# Reading a minibinder's interface with a Sce7726 family protein

The binder covers an exposed β-strand of its target, with a hydrophobic patch on one side and a helix and tryptophan-bearing loop on the other. The target is a Sce7726 family protein from the Cyanobacteriota/Melainabacteria group. Every structure and binding effect described here is computed rather than measured.

Target sequence: MEGSFRVDLAVINSRLHGYEIKSFSDNLDRLPSQQLTYSKIFDRMTLVADERHVAKAVEIVPQWWGLISSRTTKGVTVLNEIWPSRQNLDIDPYALSQLLWRDEALDALRQRGLDRGVRTKPRKVIWQALAACFTLEEIRTVIRQKLAGRKNWRRQAYS

Starting 63-residue minibinder: MSEEEKLEEAVVMEALRERLKKGVRHILLILRPSPKKNTWTIYLYEGDEKGNISKYVGEVKKQ

Folding the sequences together gives this model.
Amino acid sequence: MEGSFRVDLAVINSRLHGYEIKSFSDNLDRLPSQQLTYSKIFDRMTLVADERHVAKAVEIVPQWWGLISSRTTKGVTVLNEIWPSRQNLDIDPYALSQLLWRDEALDALRQRGLDRGVRTKPRKVIWQALAACFTLEEIRTVIRQKLAGRKNWRRQAYS
Amino acid sequence: MSEEEKLEEAVVMEALRERLKKGVRHILLILRPSPKKNTWTIYLYEGDEKGNISKYVGEVKKQ
Repeated sequence: MEGSFRVDLAVINSRLHGYEIKSFSDNLDRLPSQQLTYSKIFDRMTLVADERHVAKAVEIVPQWWGLISSRTTKGVTVLNEIWPSRQNLDIDPYALSQLLWRDEALDALRQRGLDRGVRTKPRKVIWQALAACFTLEEIRTVIRQKLAGRKNWRRQAYS
Repeated sequence: MSEEEKLEEAVVMEALRERLKKGVRHILLILRPSPKKNTWTIYLYEGDEKGNISKYVGEVKKQ
């Protein structure tokens, strides 16, 4: 994810919950690769799929993903929860760490005195150090704090 | 379901409807309690086609 979310909506509160949307005009060609990527990172995932996509999408995403169907008629969109999401048990600490900008990840290491030897290294090395030295819950806590505190996402896009 | 969870669900469902209707991508939604105002502060980050991100801040009354 390299310092940014690729889902249509990410929610940060008590957990990291991603929402991916497949509207009427979308196709499902990218969904298999999207679900592989997202399932390494989010505590909860929910697919929001137009009614026409539901049957096929159910075969692509893991059963722990939530599912919401959508139907848009005359400009009115109705959402129907088919089933809720469940907790993700297979989070990858390295993939999760990649949500942090280089300076955010380095700051987390520095706060614990773990930044020596990596201060000048590429962000991949810093993410690897975070994944190796922090528990999953510690990484989640850093992510919640750093992402909630970001003020200028345009700077992230150019950095 | 807690009051925070009900608020989150309501805000999320509206953001999803907006994305489906207008194509607006809501990058990040944050709910923070405001201890001084008996409110929740909502931070919503919204992307455009050029990759610019706009930040919106609102409040919803706690109950």

Each round makes substitutions in the incumbent, the best design so far, and is judged against it. Only improvements carry forward. Residues belong to the binder unless assigned to the target.

## The binder's helix and sheet

Q: In round 1, what does Arg32Trp do?

A: It is predicted to be neutral, so the start remains the incumbent. On the first strand, Arg32 only grazes target Ala148. Tryptophan reaches target Arg144 and Gln145, but His26 loses its backbone hydrogen bond to target Asp8, perhaps offsetting the gain.

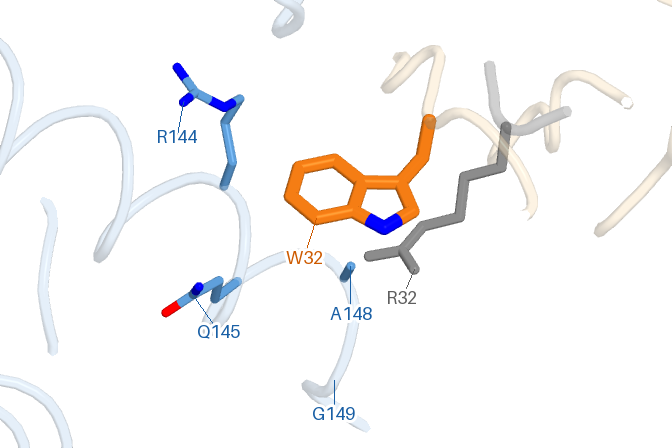
Arg32Trp, with the old side chain gray, the new one orange, and target Arg144, Gln145 and Ala148 blue. Dashes in these pictures mark polar contacts in a single prediction; the text follows the consensus of the predictions, so the two can differ.

Q: How do Leu20Thr and Tyr45Ser fare in round 2?

A: They are computed to be strongly unfavorable, leaving no reliable placement for the binder. Helix residue Leu20 had rested against target Ile21 and Thr77, and second-strand Tyr45 against target Trp153. Smaller polar side chains probably cover these surfaces poorly.

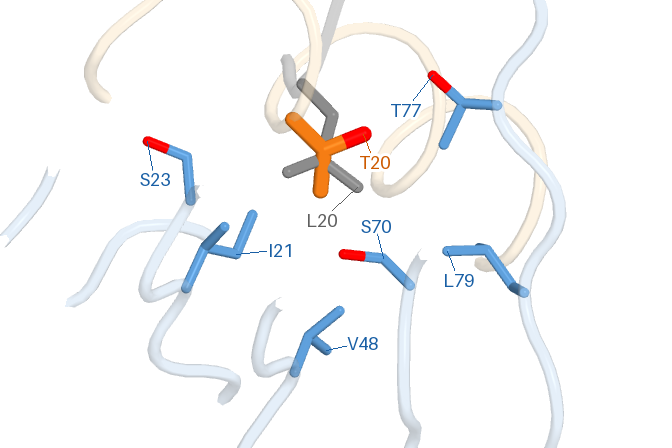
Leu20Thr beside target Ile21 and Thr77.

Q: What follows from Leu28Asp, Leu29Ile and Arg32Glu in round 3?

A: The variant is a poorer predicted binder, and it shifts on the target. Leu28 had nestled among target Phe5, Ala10, Ile12, Leu147 and Trp153. Aspartate instead forms a salt bridge with target Arg6, probably a poor exchange for that hydrophobic burial. Ile29 keeps the backbone pairing, and Glu32 stays peripheral.

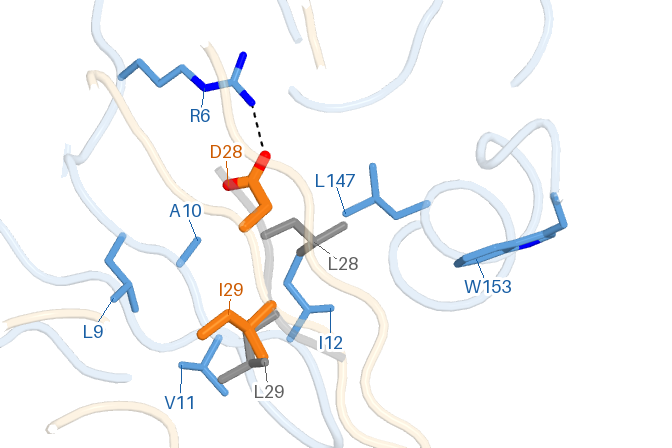
Leu29Ile and Leu28Asp with target Arg6, Val11, Ile12 and Trp153.

Q: What do Val12Lys, Arg17Lys and Arg19Ala do in round 4?

A: These helix substitutions are predicted to be strongly deleterious, and the bound arrangement becomes uncertain. Val12 had contacted target Val11 and Tyr19, and Arg17 target Leu79, while Arg19 had no stable partner. Burying a charge at position 12 is a plausible cause, though it is not tested alone.

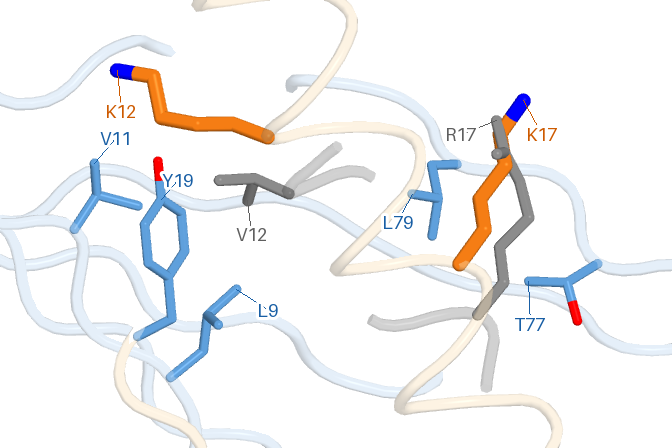
Val12Lys and Arg17Lys near target Val11, Tyr19 and Leu79.

Q: Round 5 combines Leu16Phe, Tyr45Val and Ile53Glu. What happens?

A: The result is a much poorer predicted binder that cannot be placed with confidence. Leu16 had fitted among target Leu9, Tyr19, Ile21, Val48 and Leu79, where phenylalanine may be too bulky. The other substitutions replace side chains that had lain against target Trp153.

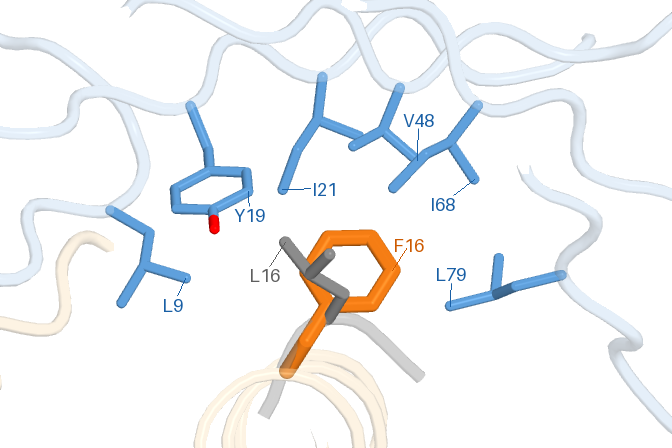
Leu16Phe amid target Leu9, Tyr19, Ile21, Val48 and Leu79.

Q: What is the effect of Arg17Phe, Leu29Phe and Ser54Glu in round 6?

A: The set is computed to be strongly unfavorable, with no dependable complex. Leu29 had paired with the backbone of target Ala10 and Ile12 while touching target Val11, and a ring might crowd that junction. Arg17 had leaned on target Leu79, whereas Ser54 made no lasting contact.

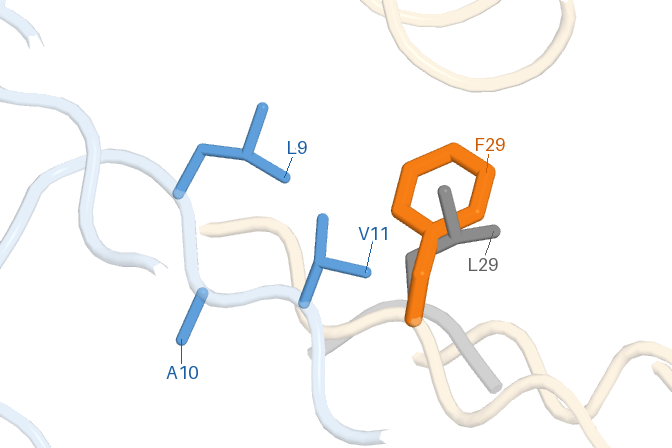
Leu29Phe against target Leu9, Ala10 and Val11.

## Along the paired strands

Q: How do Glu4Leu, Ile30Tyr and Leu31Ile fare in round 7?

A: Together they are predicted to be beneficial, giving a new incumbent. Leu4 gives up the glutamate's hydrogen bond to target Asn13, but Ile31 bonds to that residue through its backbone. Tyr30 lies against target Ile12 and Ala148, where isoleucine had met target Leu147 and Ala148. Contacts also rearrange around Arg25 and His26, and no single substitution can be credited.

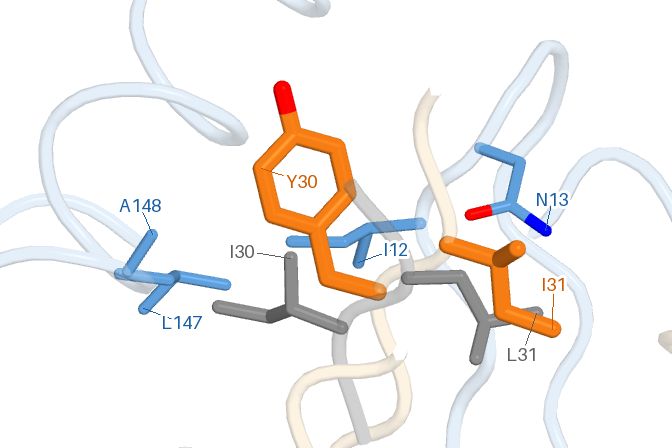
Ile30Tyr and Leu31Ile with target Ile12, Asn13, Leu147 and Ala148.

Q: What do Ile27Gln, Leu28Val and Ile31Ala do in round 8?

A: They make a much poorer predicted binder. Gln27 keeps its backbone pairing but leaves target Leu9, Val28 no longer reaches target Ala10 or Leu147, and Ala31 loses the bond to target Asn13. Thinner packing along the strand may be responsible.

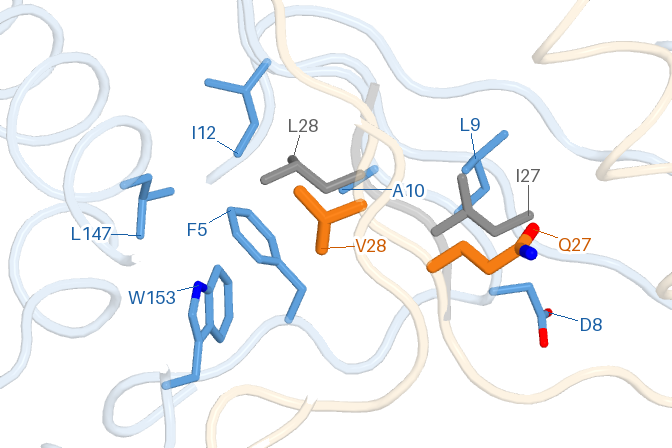
Leu28Val and Ile27Gln near target Leu9, Ala10, Leu147 and Trp153.

Q: Round 9 brings Ile27Asp and Tyr30Leu. What results?

A: The pair is computed to be unfavorable. Leu30 retains the tyrosine's partners, while Asp27 keeps its backbone bonds but loses target Leu9. A negative charge near target Asp8 may also be costly.

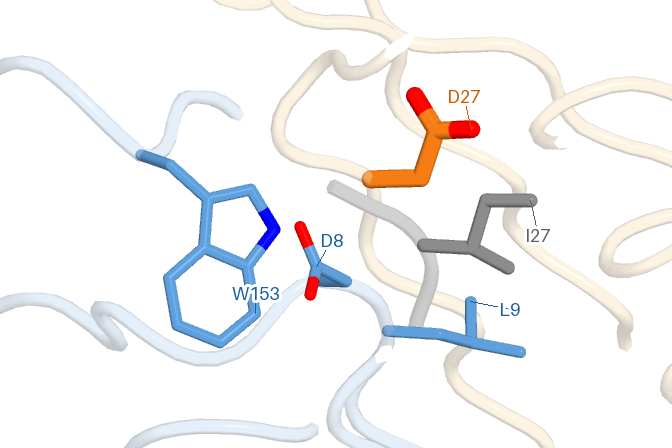
Ile27Asp beside target Asp8, Leu9 and Trp153.

Q: What does Ile27Ala do in round 10?

A: It is predicted to be beneficial and is carried forward. Alanine preserves the backbone bonds to target Asp8 and Ala10, although both it and Val12 now miss target Leu9. Lost contacts do not explain a gain, but a small side chain may let the strands settle together more easily.

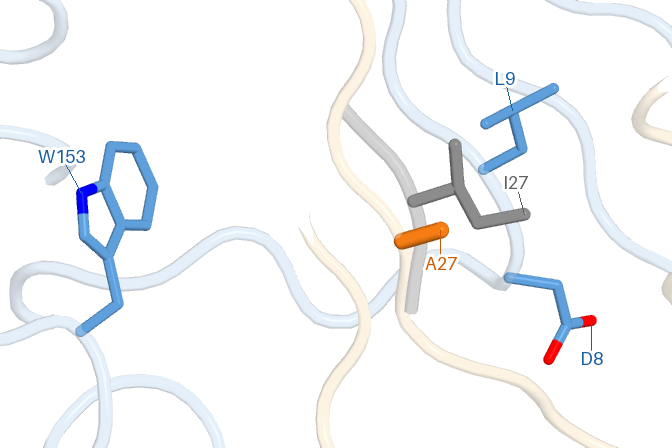
Ile27Ala beside target Asp8, Leu9 and Trp153.

## The strand's entrance and the target's loops

Q: In round 11, what comes of His26Asp and Gly47Gln?

A: The variant is a better predicted binder and becomes the incumbent. His26 had bonded to the backbone of target Arg6 and Asp8. The binder's new Asp26 forms a salt bridge with target Arg154, which Gln47 also touches, where glycine had no regular partner. Arg25 gains hydrogen bonds to target Ser23 and the backbone of target Ile21. Charge pairing probably helps, though the substitutions are not separated.

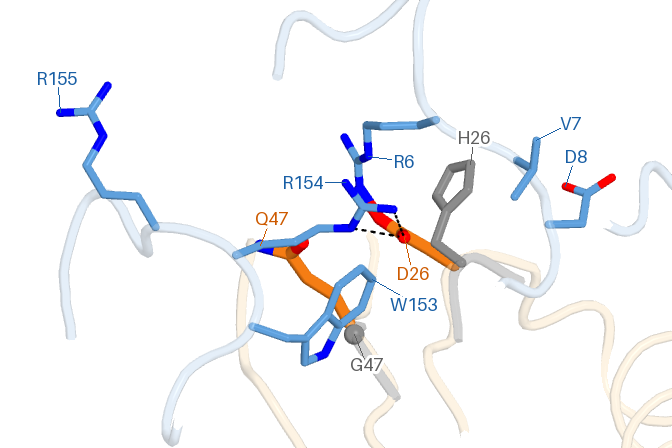
His26Asp and Gly47Gln with target Arg6, Asp8 and Arg154.

Q: How do Asp26Arg, Ala27Ile and Tyr45Phe fare in round 12?

A: They are predicted to be deleterious. Arg26 abandons the salt bridge to target Arg154 and sits near the similarly charged target Arg6. Phe45 still meets target Trp153, and Ile27 regains target Leu9. Both charge reversal and renewed bulk at position 27 could contribute.

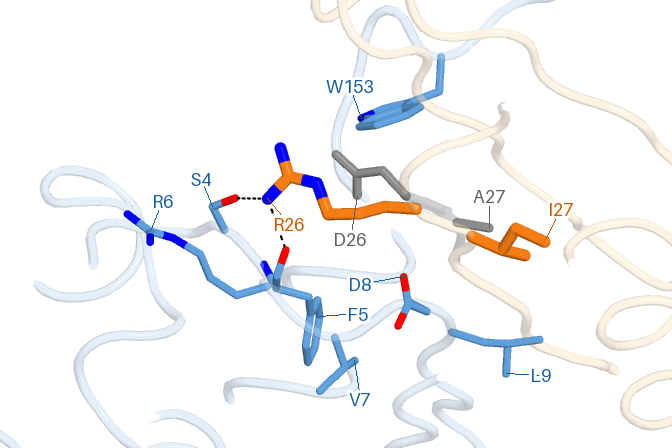
Asp26Arg and Ala27Ile near target Phe5, Arg6, Asp8 and Leu9.

Q: What does Ala27Ile do alone in round 13?

A: It is computed to be strongly unfavorable. Isoleucine keeps the backbone pairing and touches target Leu9, but Val12 loses target Val11, and Arg25 loses its packing against target Ile21 and its bond to target Ser23. The larger side chain appears to gain local contact at the expense of the surrounding fit.

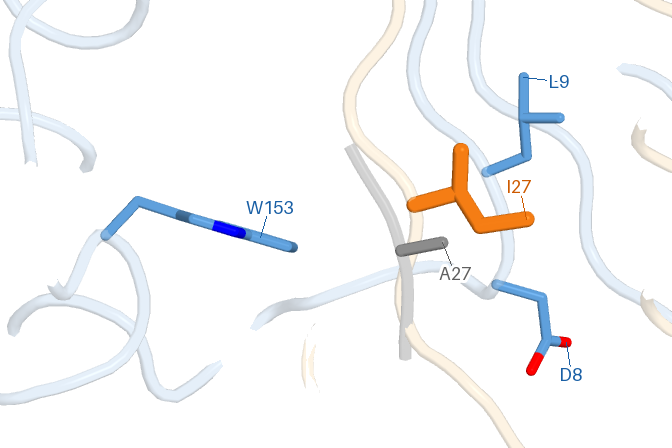
Ala27Ile with target Asp8, Leu9 and Trp153.

Q: Round 14 pairs Ala27Ile with Gly51Leu. What happens?

A: The design is a much poorer predicted binder. It moves on the target, and Ile27 loses the backbone pairing. Third-strand Gly51 had bonded through its backbone to target Gln156, whereas leucine meets target Phe42 and Leu99. Since Ala27Ile is costly alone, the leucine's share is unclear.

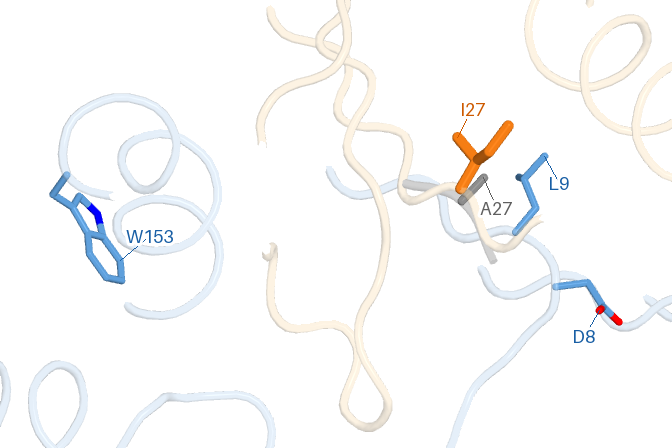
Ala27Ile near target Asp8, Leu9 and Trp153.

Q: What is the effect of Arg25His and Leu28Phe in round 15?

A: They are predicted to be deleterious, and the binder is displaced. Loop residue Arg25 had formed salt bridges with the target's Asp8 and Asp26, but histidine only brushes the former. Phe28 retains target Ala10 while losing target Ile12 and Trp153, suggesting that the ring fits less well than leucine.

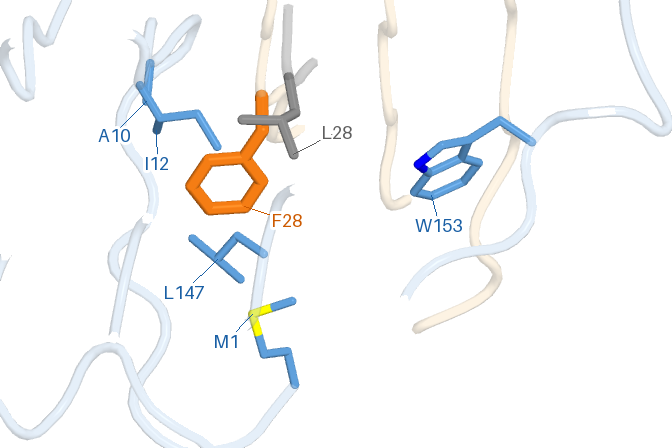
Leu28Phe with target Ala10, Ile12 and Trp153.

Q: What do Ala15Val, Ala27Ile and Tyr30Ile do in round 16?

A: The combination is computed to be strongly unfavorable. Val15 and Ile27 now press against target Leu9, and Ile30 adds target Leu147 and Ala148. Yet Val12 loses target Val11, and Arg25 its bond to the backbone of target Ile21, resembling the disruption from Ala27Ile alone.

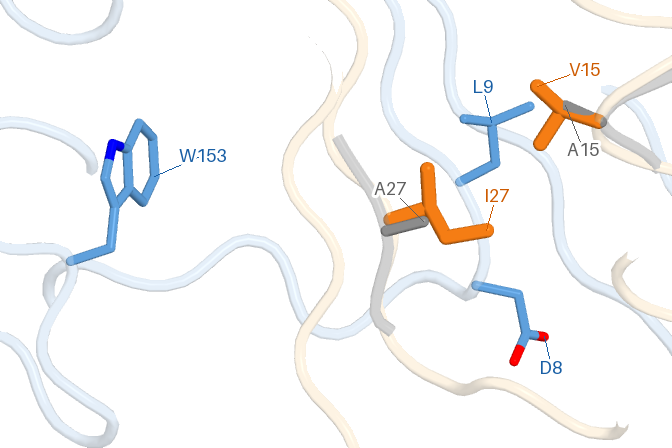
Ala27Ile and Ala15Val around target Asp8 and Leu9.

Q: How do Ala27Thr and Leu29Pro fare in round 17?

A: They are predicted to be strongly deleterious, and no trustworthy placement emerges. The replaced residues had paired with the backbone of target Asp8, Ala10 and Ile12. Proline lacks the amide hydrogen that such pairing needs, and threonine, branched like isoleucine, may crowd position 27.

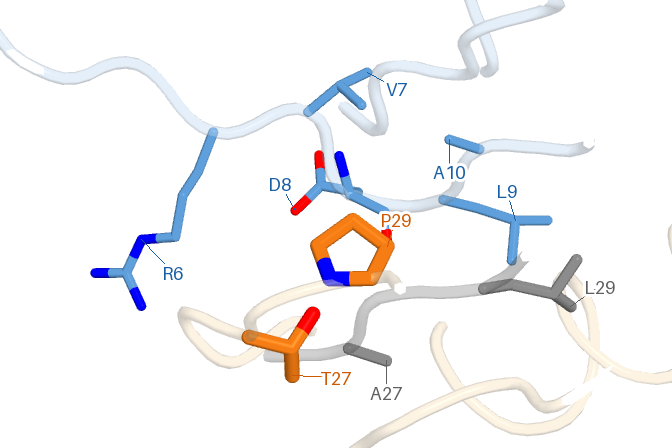
Leu29Pro and Ala27Thr near target Asp8, Leu9 and Ala10, with the old binder overlaid on the new pose.

Q: In round 18, what does Ile53Lys do?

A: It yields a much poorer predicted binder. Third-strand Ile53 had contacted target Asn152 and Trp153, and lysine keeps only the asparagine. A charged side chain is probably a poor replacement for that hydrophobic contact with the indole ring. Farther away, Val12 and Arg25 also lose contacts.

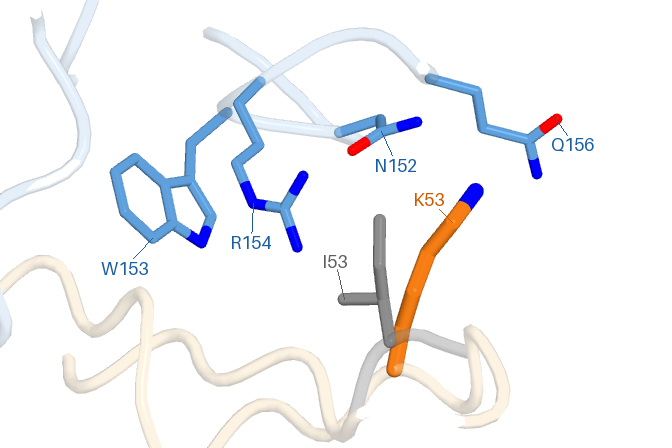
Ile53Lys beside target Asn152 and Trp153.

## The whole interface

The best design is the incumbent from round 11, a much better predicted binder than the start, with a confidently modelled interface. It carries Glu4Leu, His26Asp, Ile27Ala, Ile30Tyr, Leu31Ile and Gly47Gln.

Final sequence: MSELEKLEEAVVMEALRERLKKGVRDALLYIRPSPKKNTWTIYLYEQDEKGNISKYVGEVKKQ

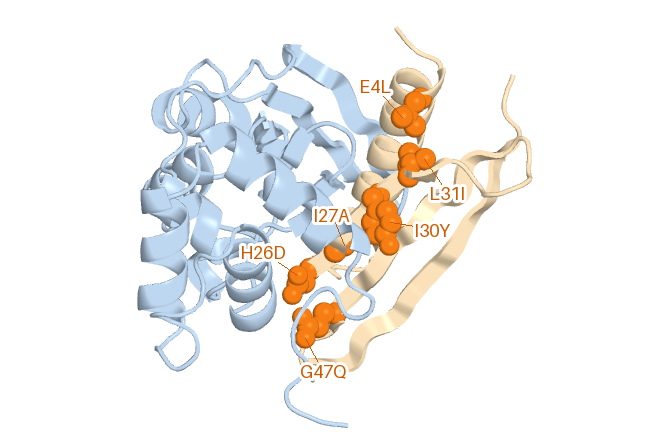
The final complex, with the target pale blue, the binder pale orange and side chains that differ from the start as orange spheres.

The predictions favor a binder strand that pairs through positions 27 and 29 with target Asp8, Ala10 and Ile12, using a small alanine at 27 and leucines at 28 and 29. On one side, aliphatic Val12, Leu16 and Leu20 cover the hydrophobic patch. On the other, aromatic Tyr45 and nonpolar Ile53 meet target Trp153. At the rim, complementary charges are favored: Arg25 for the target's aspartates, and the binder's Asp26, alongside Gln47, for target Arg154.

The clearest predicted liabilities, each tested alone, are isoleucine at 27 and lysine at 53. With less certainty, combined substitutions argue against proline in the paired strand, charge at 12 or 28, a positive residue at 26, bulky rings at 16, 28 or 29, and small polar residues at 20 and 45.